Interviewer: What surface of the target, a cupin type-2 domain-containing protein, does this nanobody cover?

Designer: It covers neighbouring strands and their adjoining loops. The structures are models, and each verdict on binding comes from computation, not measurement.

Interviewer: Here are both chains, numbered sequentially rather than by an antibody scheme.

Target: MPSYSYQTRTDFGNSPFTVNISDAAKQNQYYRTALWTGEHLQVTLMSINVGDDIGLEIHPDTDQFLRIEQGQGLVQMGSNPNHLHFESGVSADSAIMVPANTWHNVINTGLVPLKLYSIYAPPHHPFGTVQPTKADAMET

Starting nanobody: QVQLQESGGGLVQAGGSLRLSCAVSGIDASGAINYWYRQAPGKQRELVAIILSDGSTNYADSAKGRFTISRDNTKNTVYLQMDNLKPEDTAVYYCNAMHNSRRYWGQGTQVTVSS

Modelled complex:
């Protein structure tokens, strides 16, 4: 098991950058890690454990795109946090569009970690965000 | 108030069968994702089976072919049928529901499989 390098860079933002994002998402072991944070958009990678979910969220001023790279999930969205009217199953290659000011969650309904990347426009998380577990992210 | 109550655990000989029940009150189980987990002594809690709101199911490898999750919407109850039980299935079994992105846990029911 290689240890984390103290010099390992995880957010390559605001510079020209290319990556196989499917490979990056599948290899990511953290609940959330910022991959590229720019002025107008932010790319994060996420891994959602079996039996777990992203958590119910709302982003008042940010649209969010998510793309599933591995696994099976259920997306729920709505204007009321106590009744999420929109519901759709998702799997590899599914895209999820979350308008600003929309309650949403993505739930792992499969038997492998759910691997995905997300794009926020404008950026939502601090540059260089690394949240190894969902508990580390509970106050976002 | 949402409550989940497991029943049906007990002592059974290897090769035997048990059916666990999870009585759900306070929410409609048909509108939830329902899970069965188990936790053996000294081990991490592990997922056993899932039933989605549309009735589709997924199973852990350890459960495939032996366990069946189901839901009776008229009784608001989720079941786990466990066949061909093995000593390694010995654990506390927990039901869990995810409804409107909130999780609810039952208290657990002990299953003990003797050789």

Each mutant is compared with the template, the best design so far. My colleague expects asparagine in place of the binder's Ile50 to weaken binding. Is that so?

Designer: Yes, it is predicted to. In CDR2, Ile50 rests against the target's Thr109. Asparagine hydrogen-bonds to that residue's backbone instead, apparently a poor trade for nonpolar contact.

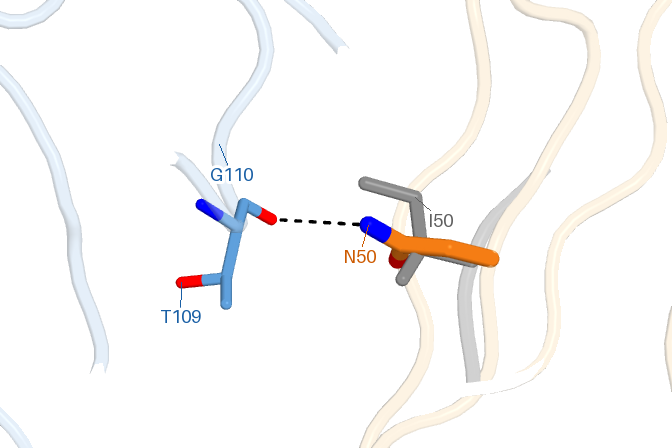
Asparagine (orange) replaces Ile50 (gray) near the target's Thr109 and Gly110 (blue). Throughout, dashed lines are the polar contacts of just the one model drawn; some don't hold up in repeat predictions, and the text doesn't count them.

Interviewer: Do arginine in place of Ser53 and glutamine in place of Arg103 together raise, lower or preserve binding?

Designer: They lower predicted binding. Arg53 gains a salt bridge to the target's Glu87. In CDR3, Gln103 hydrogen-bonds to the target's Gly51 and Asp52 but loses arginine's salt bridge to Asp53. That loss may matter, though neither change is isolated.

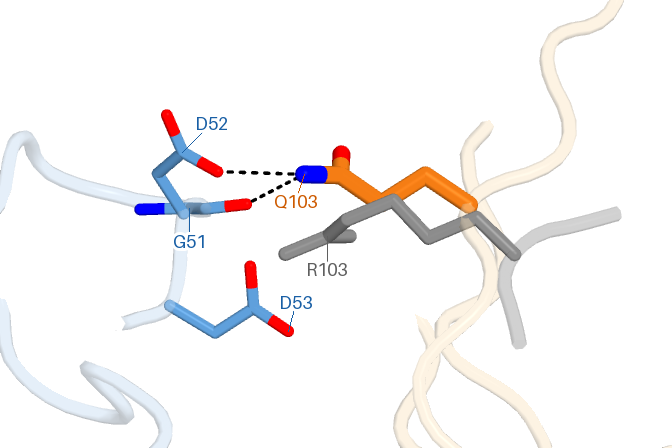
Glutamine replaces Arg103 near the target's Gly51, Asp52 and Asp53.

Interviewer: Is binding enhanced by tyrosine in place of Met98 with lysine in place of Arg102?

Designer: Yes, in the model, and this becomes the template. Both sit in CDR3. Tyrosine gives up methionine's contact with the target's Asp53, keeps Ile107 and adds a hydrogen bond to Asn105. Lysine loses arginine's bond to the target's Asn82. Tyrosine is the plausible contributor, but the credit belongs to the pair.

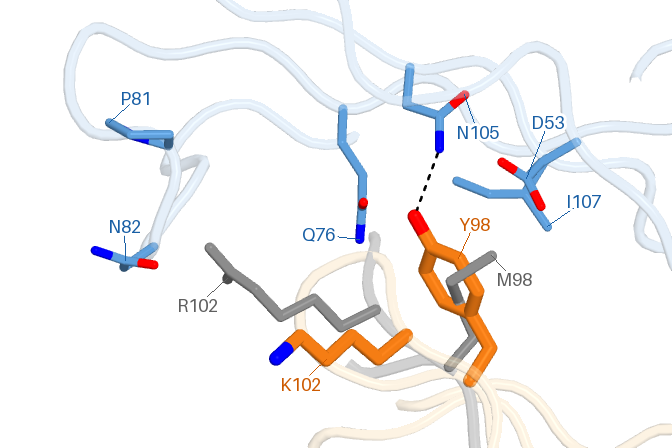
Tyrosine replaces Met98 and lysine replaces Arg102 near the target's Asn82, Asn105 and Ile107.

Interviewer: Would threonine in place of Gly31 mature affinity?

Designer: No, predicted affinity stays about flat. Neither residue at this CDR1 position steadily touches the target, and the template keeps glycine.

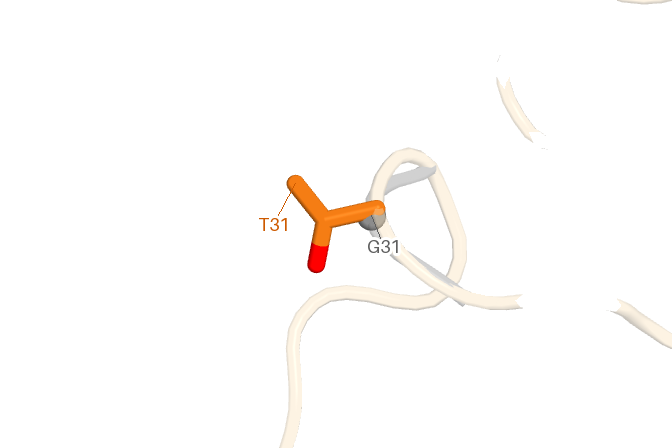
Threonine replaces Gly31, with no target residue close enough to draw.

Interviewer: Tell me plainly whether glutamine in place of Asn58 helps or harms.

Designer: It harms predicted binding greatly. In CDR2, Asn58 hydrogen-bonds to the target's Gln72 and the backbone of Thr109. The mutant has no reliable docking, so I can only infer that the longer side chain misplaces the amide.

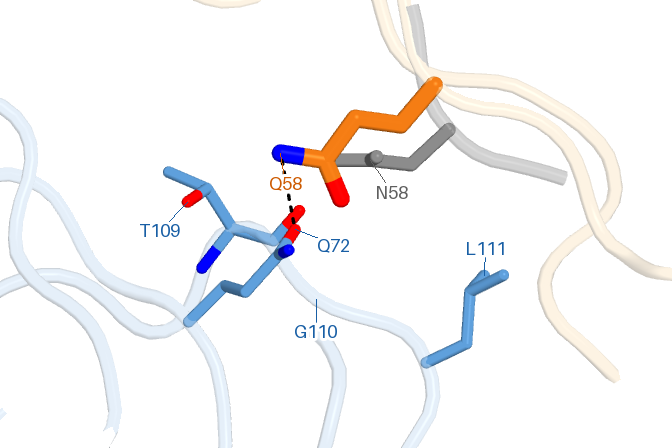
Glutamine replaces Asn58 near the target's Gln72 and Thr109.

Interviewer: Does glutamate in place of Tyr35 bind more poorly, as my colleague thinks?

Designer: Yes, far more poorly in the prediction. This CDR1 tyrosine grazes the target's Gly51, Ile107 and Asn108. Glutamate makes no lasting contact, and the binder's Arg103 loses its salt bridge. Perhaps the ring supports the surrounding interface.

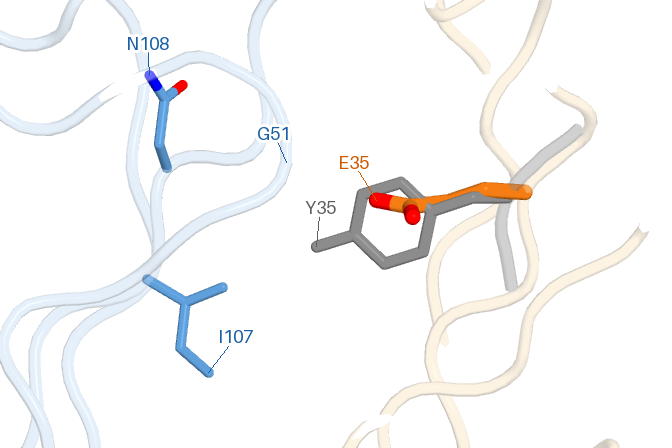
Glutamate replaces Tyr35 near the target's Gly51, Ile107 and Asn108.

Interviewer: Does tryptophan in place of Tyr59 raise, lower or preserve binding?

Designer: It lowers predicted binding sharply, leaving the docking uncertain. Tyr59, in CDR2, only brushes the target's Leu111, so the contacts don't explain this.

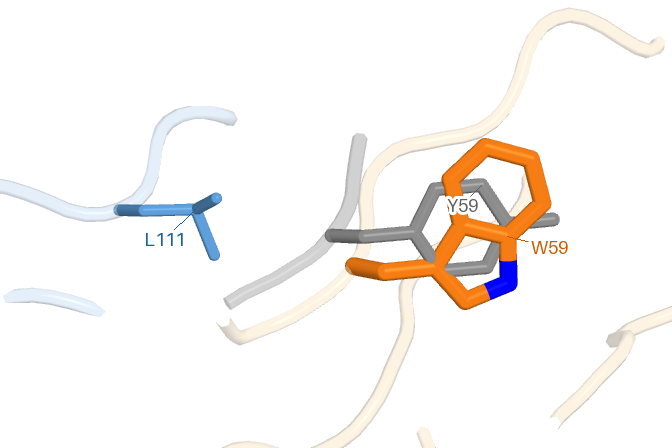
Tryptophan replaces Tyr59 near the target's Leu111.

Interviewer: Is binding enhanced by threonine in place of Ile33?

Designer: No, it is predicted to be greatly diminished, with no dependable placement. In CDR1, Ile33 lies against the target's Leu74 and Ile107. A smaller, more polar residue probably covers that hydrophobic patch poorly.

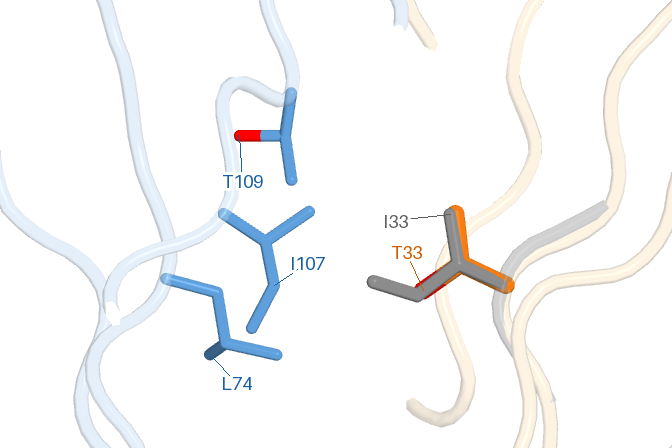
Threonine replaces Ile33, overlaid on the template's pose near the target's Leu74, Ile107 and Thr109.

Interviewer: Would leucine in place of Ser101 be an affinity-maturing change?

Designer: No, it severely erodes computed affinity. This CDR3 serine sits against the target's Leu56. Leucine might seem a natural partner, but the mutant finds no convincing fit, possibly for lack of room.

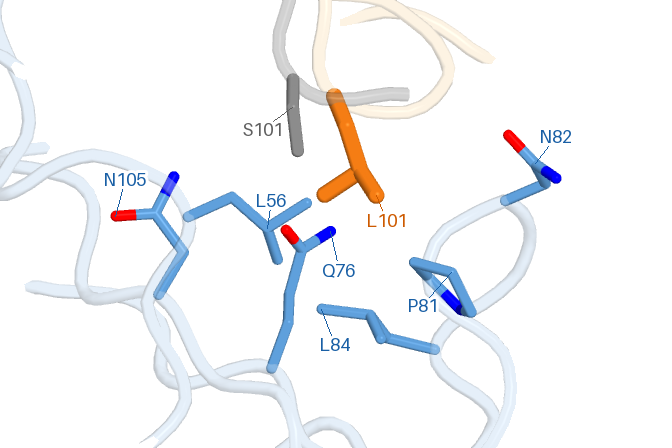
Leucine replaces Ser101 near the target's Leu56, Asn82 and Asn105.

Interviewer: Does glycine in place of Ser53 help or harm?

Designer: It helps in the model and joins the template. Serine only skims the target's Glu87, and glycine has no steady partner, so contacts offer no explanation. CDR2 may benefit from glycine's backbone freedom.

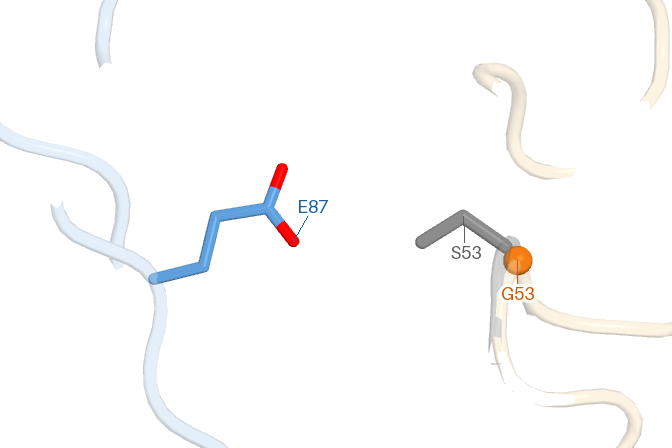
Glycine replaces Ser53 near the target's Glu87.

Interviewer: My colleague expects weaker binding from valine in place of Leu52 with leucine in place of Asn58. Do you agree?

Designer: Yes, the prediction is much weaker, and the docking is unresolved. Valine shortens a CDR2 side chain that leans on the target's Thr109, while leucine cannot make asparagine's hydrogen bonds. Either could be responsible.

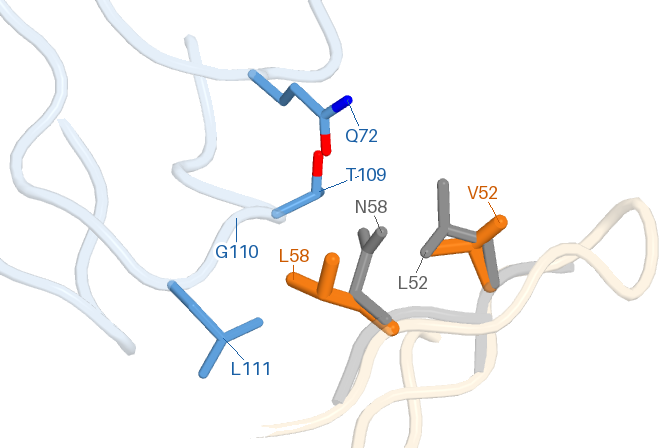
Valine replaces Leu52 and leucine replaces Asn58, overlaid on the template's pose near the target's Gln72 and Thr109.

Interviewer: Does arginine in place of Asn58 raise, lower or preserve binding?

Designer: It lowers predicted binding. Arginine still bonds to the target's Gln72 and Thr109 backbone, and even adds contacts with both residues. Those contacts don't explain the decline, though a compact amide may simply fit better.

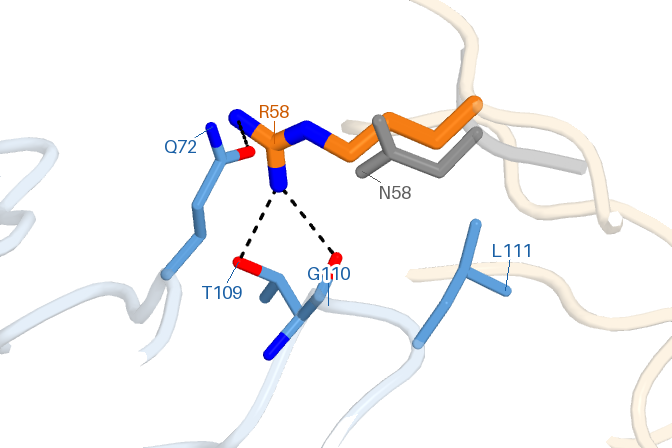
Arginine replaces Asn58 near the target's Gln72 and Thr109.

Interviewer: Is binding enhanced by valine in place of Ile50?

Designer: No, computed binding is essentially unaltered, so isoleucine stays. Valine loses the target's Gly110 but holds Thr109, which the binder's Ile33 now touches too. Given the asparagine result, nonpolar character seems more important than exact size.

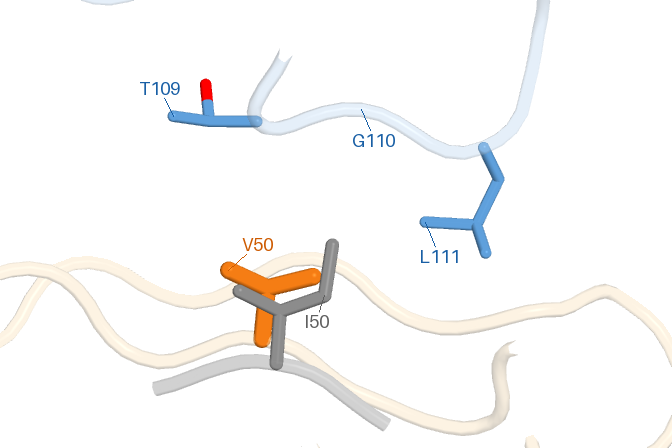
Valine replaces Ile50 near the target's Thr109 and Gly110.

Interviewer: Would glycine in place of Asn58 mature affinity?

Designer: No, predicted affinity drops steeply, with no trustworthy binding arrangement. Glycine has no side chain to reach the target's Gln72 and Thr109. The position seems to need hydrogen bonding with the right geometry.

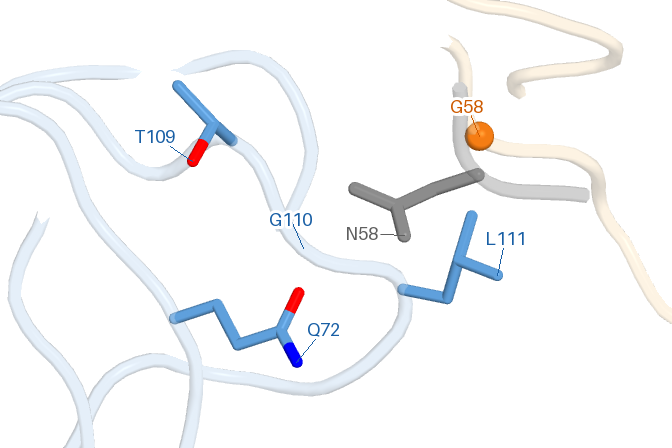
Glycine replaces Asn58 near the target's Gln72 and Thr109.

Interviewer: Do valine in place of Tyr35 and aspartate in place of Asn100 help or harm?

Designer: They harm modelled binding badly, and no clear docking emerges. In this template, Tyr35 bonds to the backbone of the target's Asn108, and Asn100, in CDR3, to that of Asn82. Neither new side chain normally donates a hydrogen bond, but I cannot separate their effects.

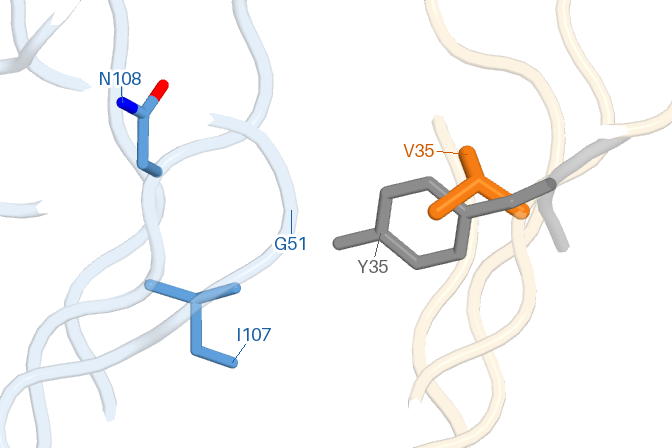
Valine replaces Tyr35 near the target's Gly51, Ile107 and Asn108.

Interviewer: Is my colleague right that glycine in place of Ser101 weakens binding?

Designer: No, it is predicted to bind more strongly and becomes the template. Contact with the target's Leu56 grows lighter, while the binder's Asn100 settles against the target's Asn82. Together with the leucine result, this suggests a turn that prefers minimal bulk.

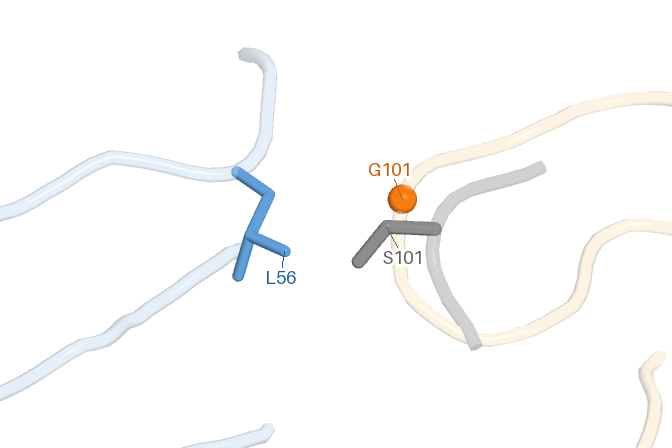
Glycine replaces Ser101 near the target's Leu56.

Interviewer: Do leucine in place of Tyr59 and asparagine in place of Tyr98 raise, lower or preserve binding?

Designer: They lower predicted binding drastically, leaving the complex ill defined. Tyr59 only grazes the target's Leu111, whereas Tyr98 covers Ile107 and bonds to Asn105. Asparagine may be too short and polar for that job, though leucine could contribute.

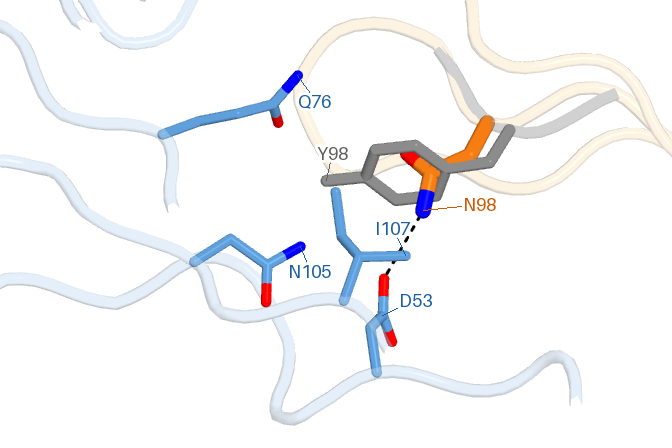
Asparagine replaces Tyr98 near the target's Asn105 and Ile107.

Interviewer: Is binding enhanced by leucine in place of Tyr59 with valine in place of Tyr98?

Designer: No, it is diminished in the model. Leu59 still skims the target's Leu111. Valine keeps Ile107 but loses Asn105, and the binder's Asn58 lets go of Gln72. Both of these mutants carry Leu59, so the milder decline here suggests that position 98 prefers nonpolar valine to asparagine.

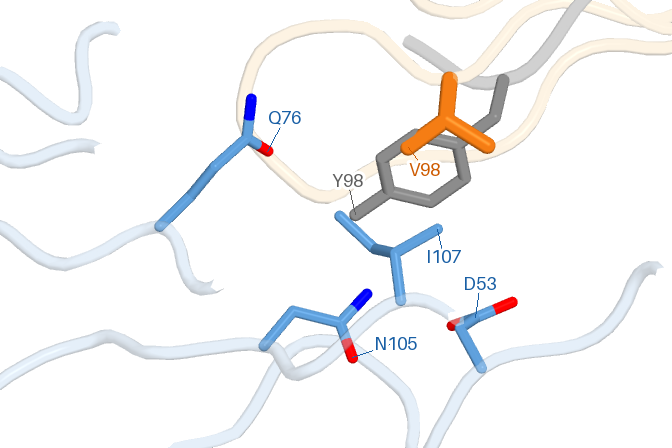
Valine replaces Tyr98 near the target's Asn105 and Ile107.

Interviewer: Which design comes out best overall?

Designer: The template carrying Gly53, Tyr98, Gly101 and Lys102. Its predicted binding is far better than the starting nanobody's, and its interface is modelled with confidence.

Final nanobody: QVQLQESGGGLVQAGGSLRLSCAVSGIDASGAINYWYRQAPGKQRELVAIILGDGSTNYADSAKGRFTISRDNTKNTVYLQMDNLKPEDTAVYYCNAYHNGKRYWGQGTQVTVSS

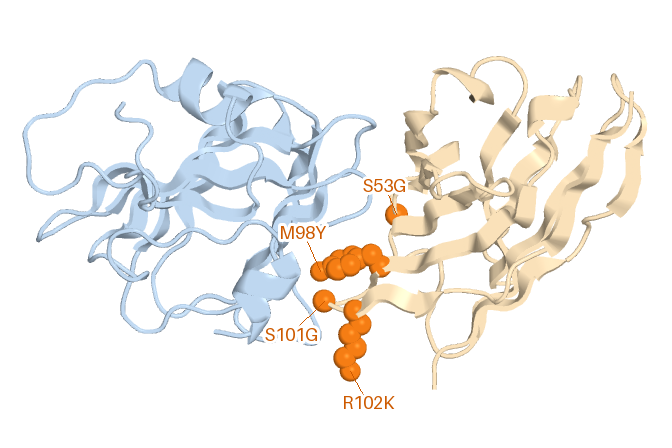
The final complex shows the target in pale blue, the binder in pale orange and the changed side chains as orange spheres.

Interviewer: What does this target want from a binder?

Designer: The predictions favor nonpolar cover: binder Ile33 on the target's Leu74 and Ile107, isoleucine or valine at position 50 on Thr109, and Leu52 beside it. Framework Leu47 also covers the target's Val50 and Leu111.

Among polar contacts, they favor the binder's Asn58 bonding to Gln72 and Thr109, Tyr35 to Asn108, and Tyr98 to Asn105 while covering Ile107. The binder's Asn100 meets Asn82 and its Arg103 pairs with Asp53, though neither is changed alone.

They also favor glycine at binder positions 53 and 101. They argue against bulk at 101, polar replacements at 33 and 50, glutamate at 35, tryptophan at 59 and every tested substitute for Asn58.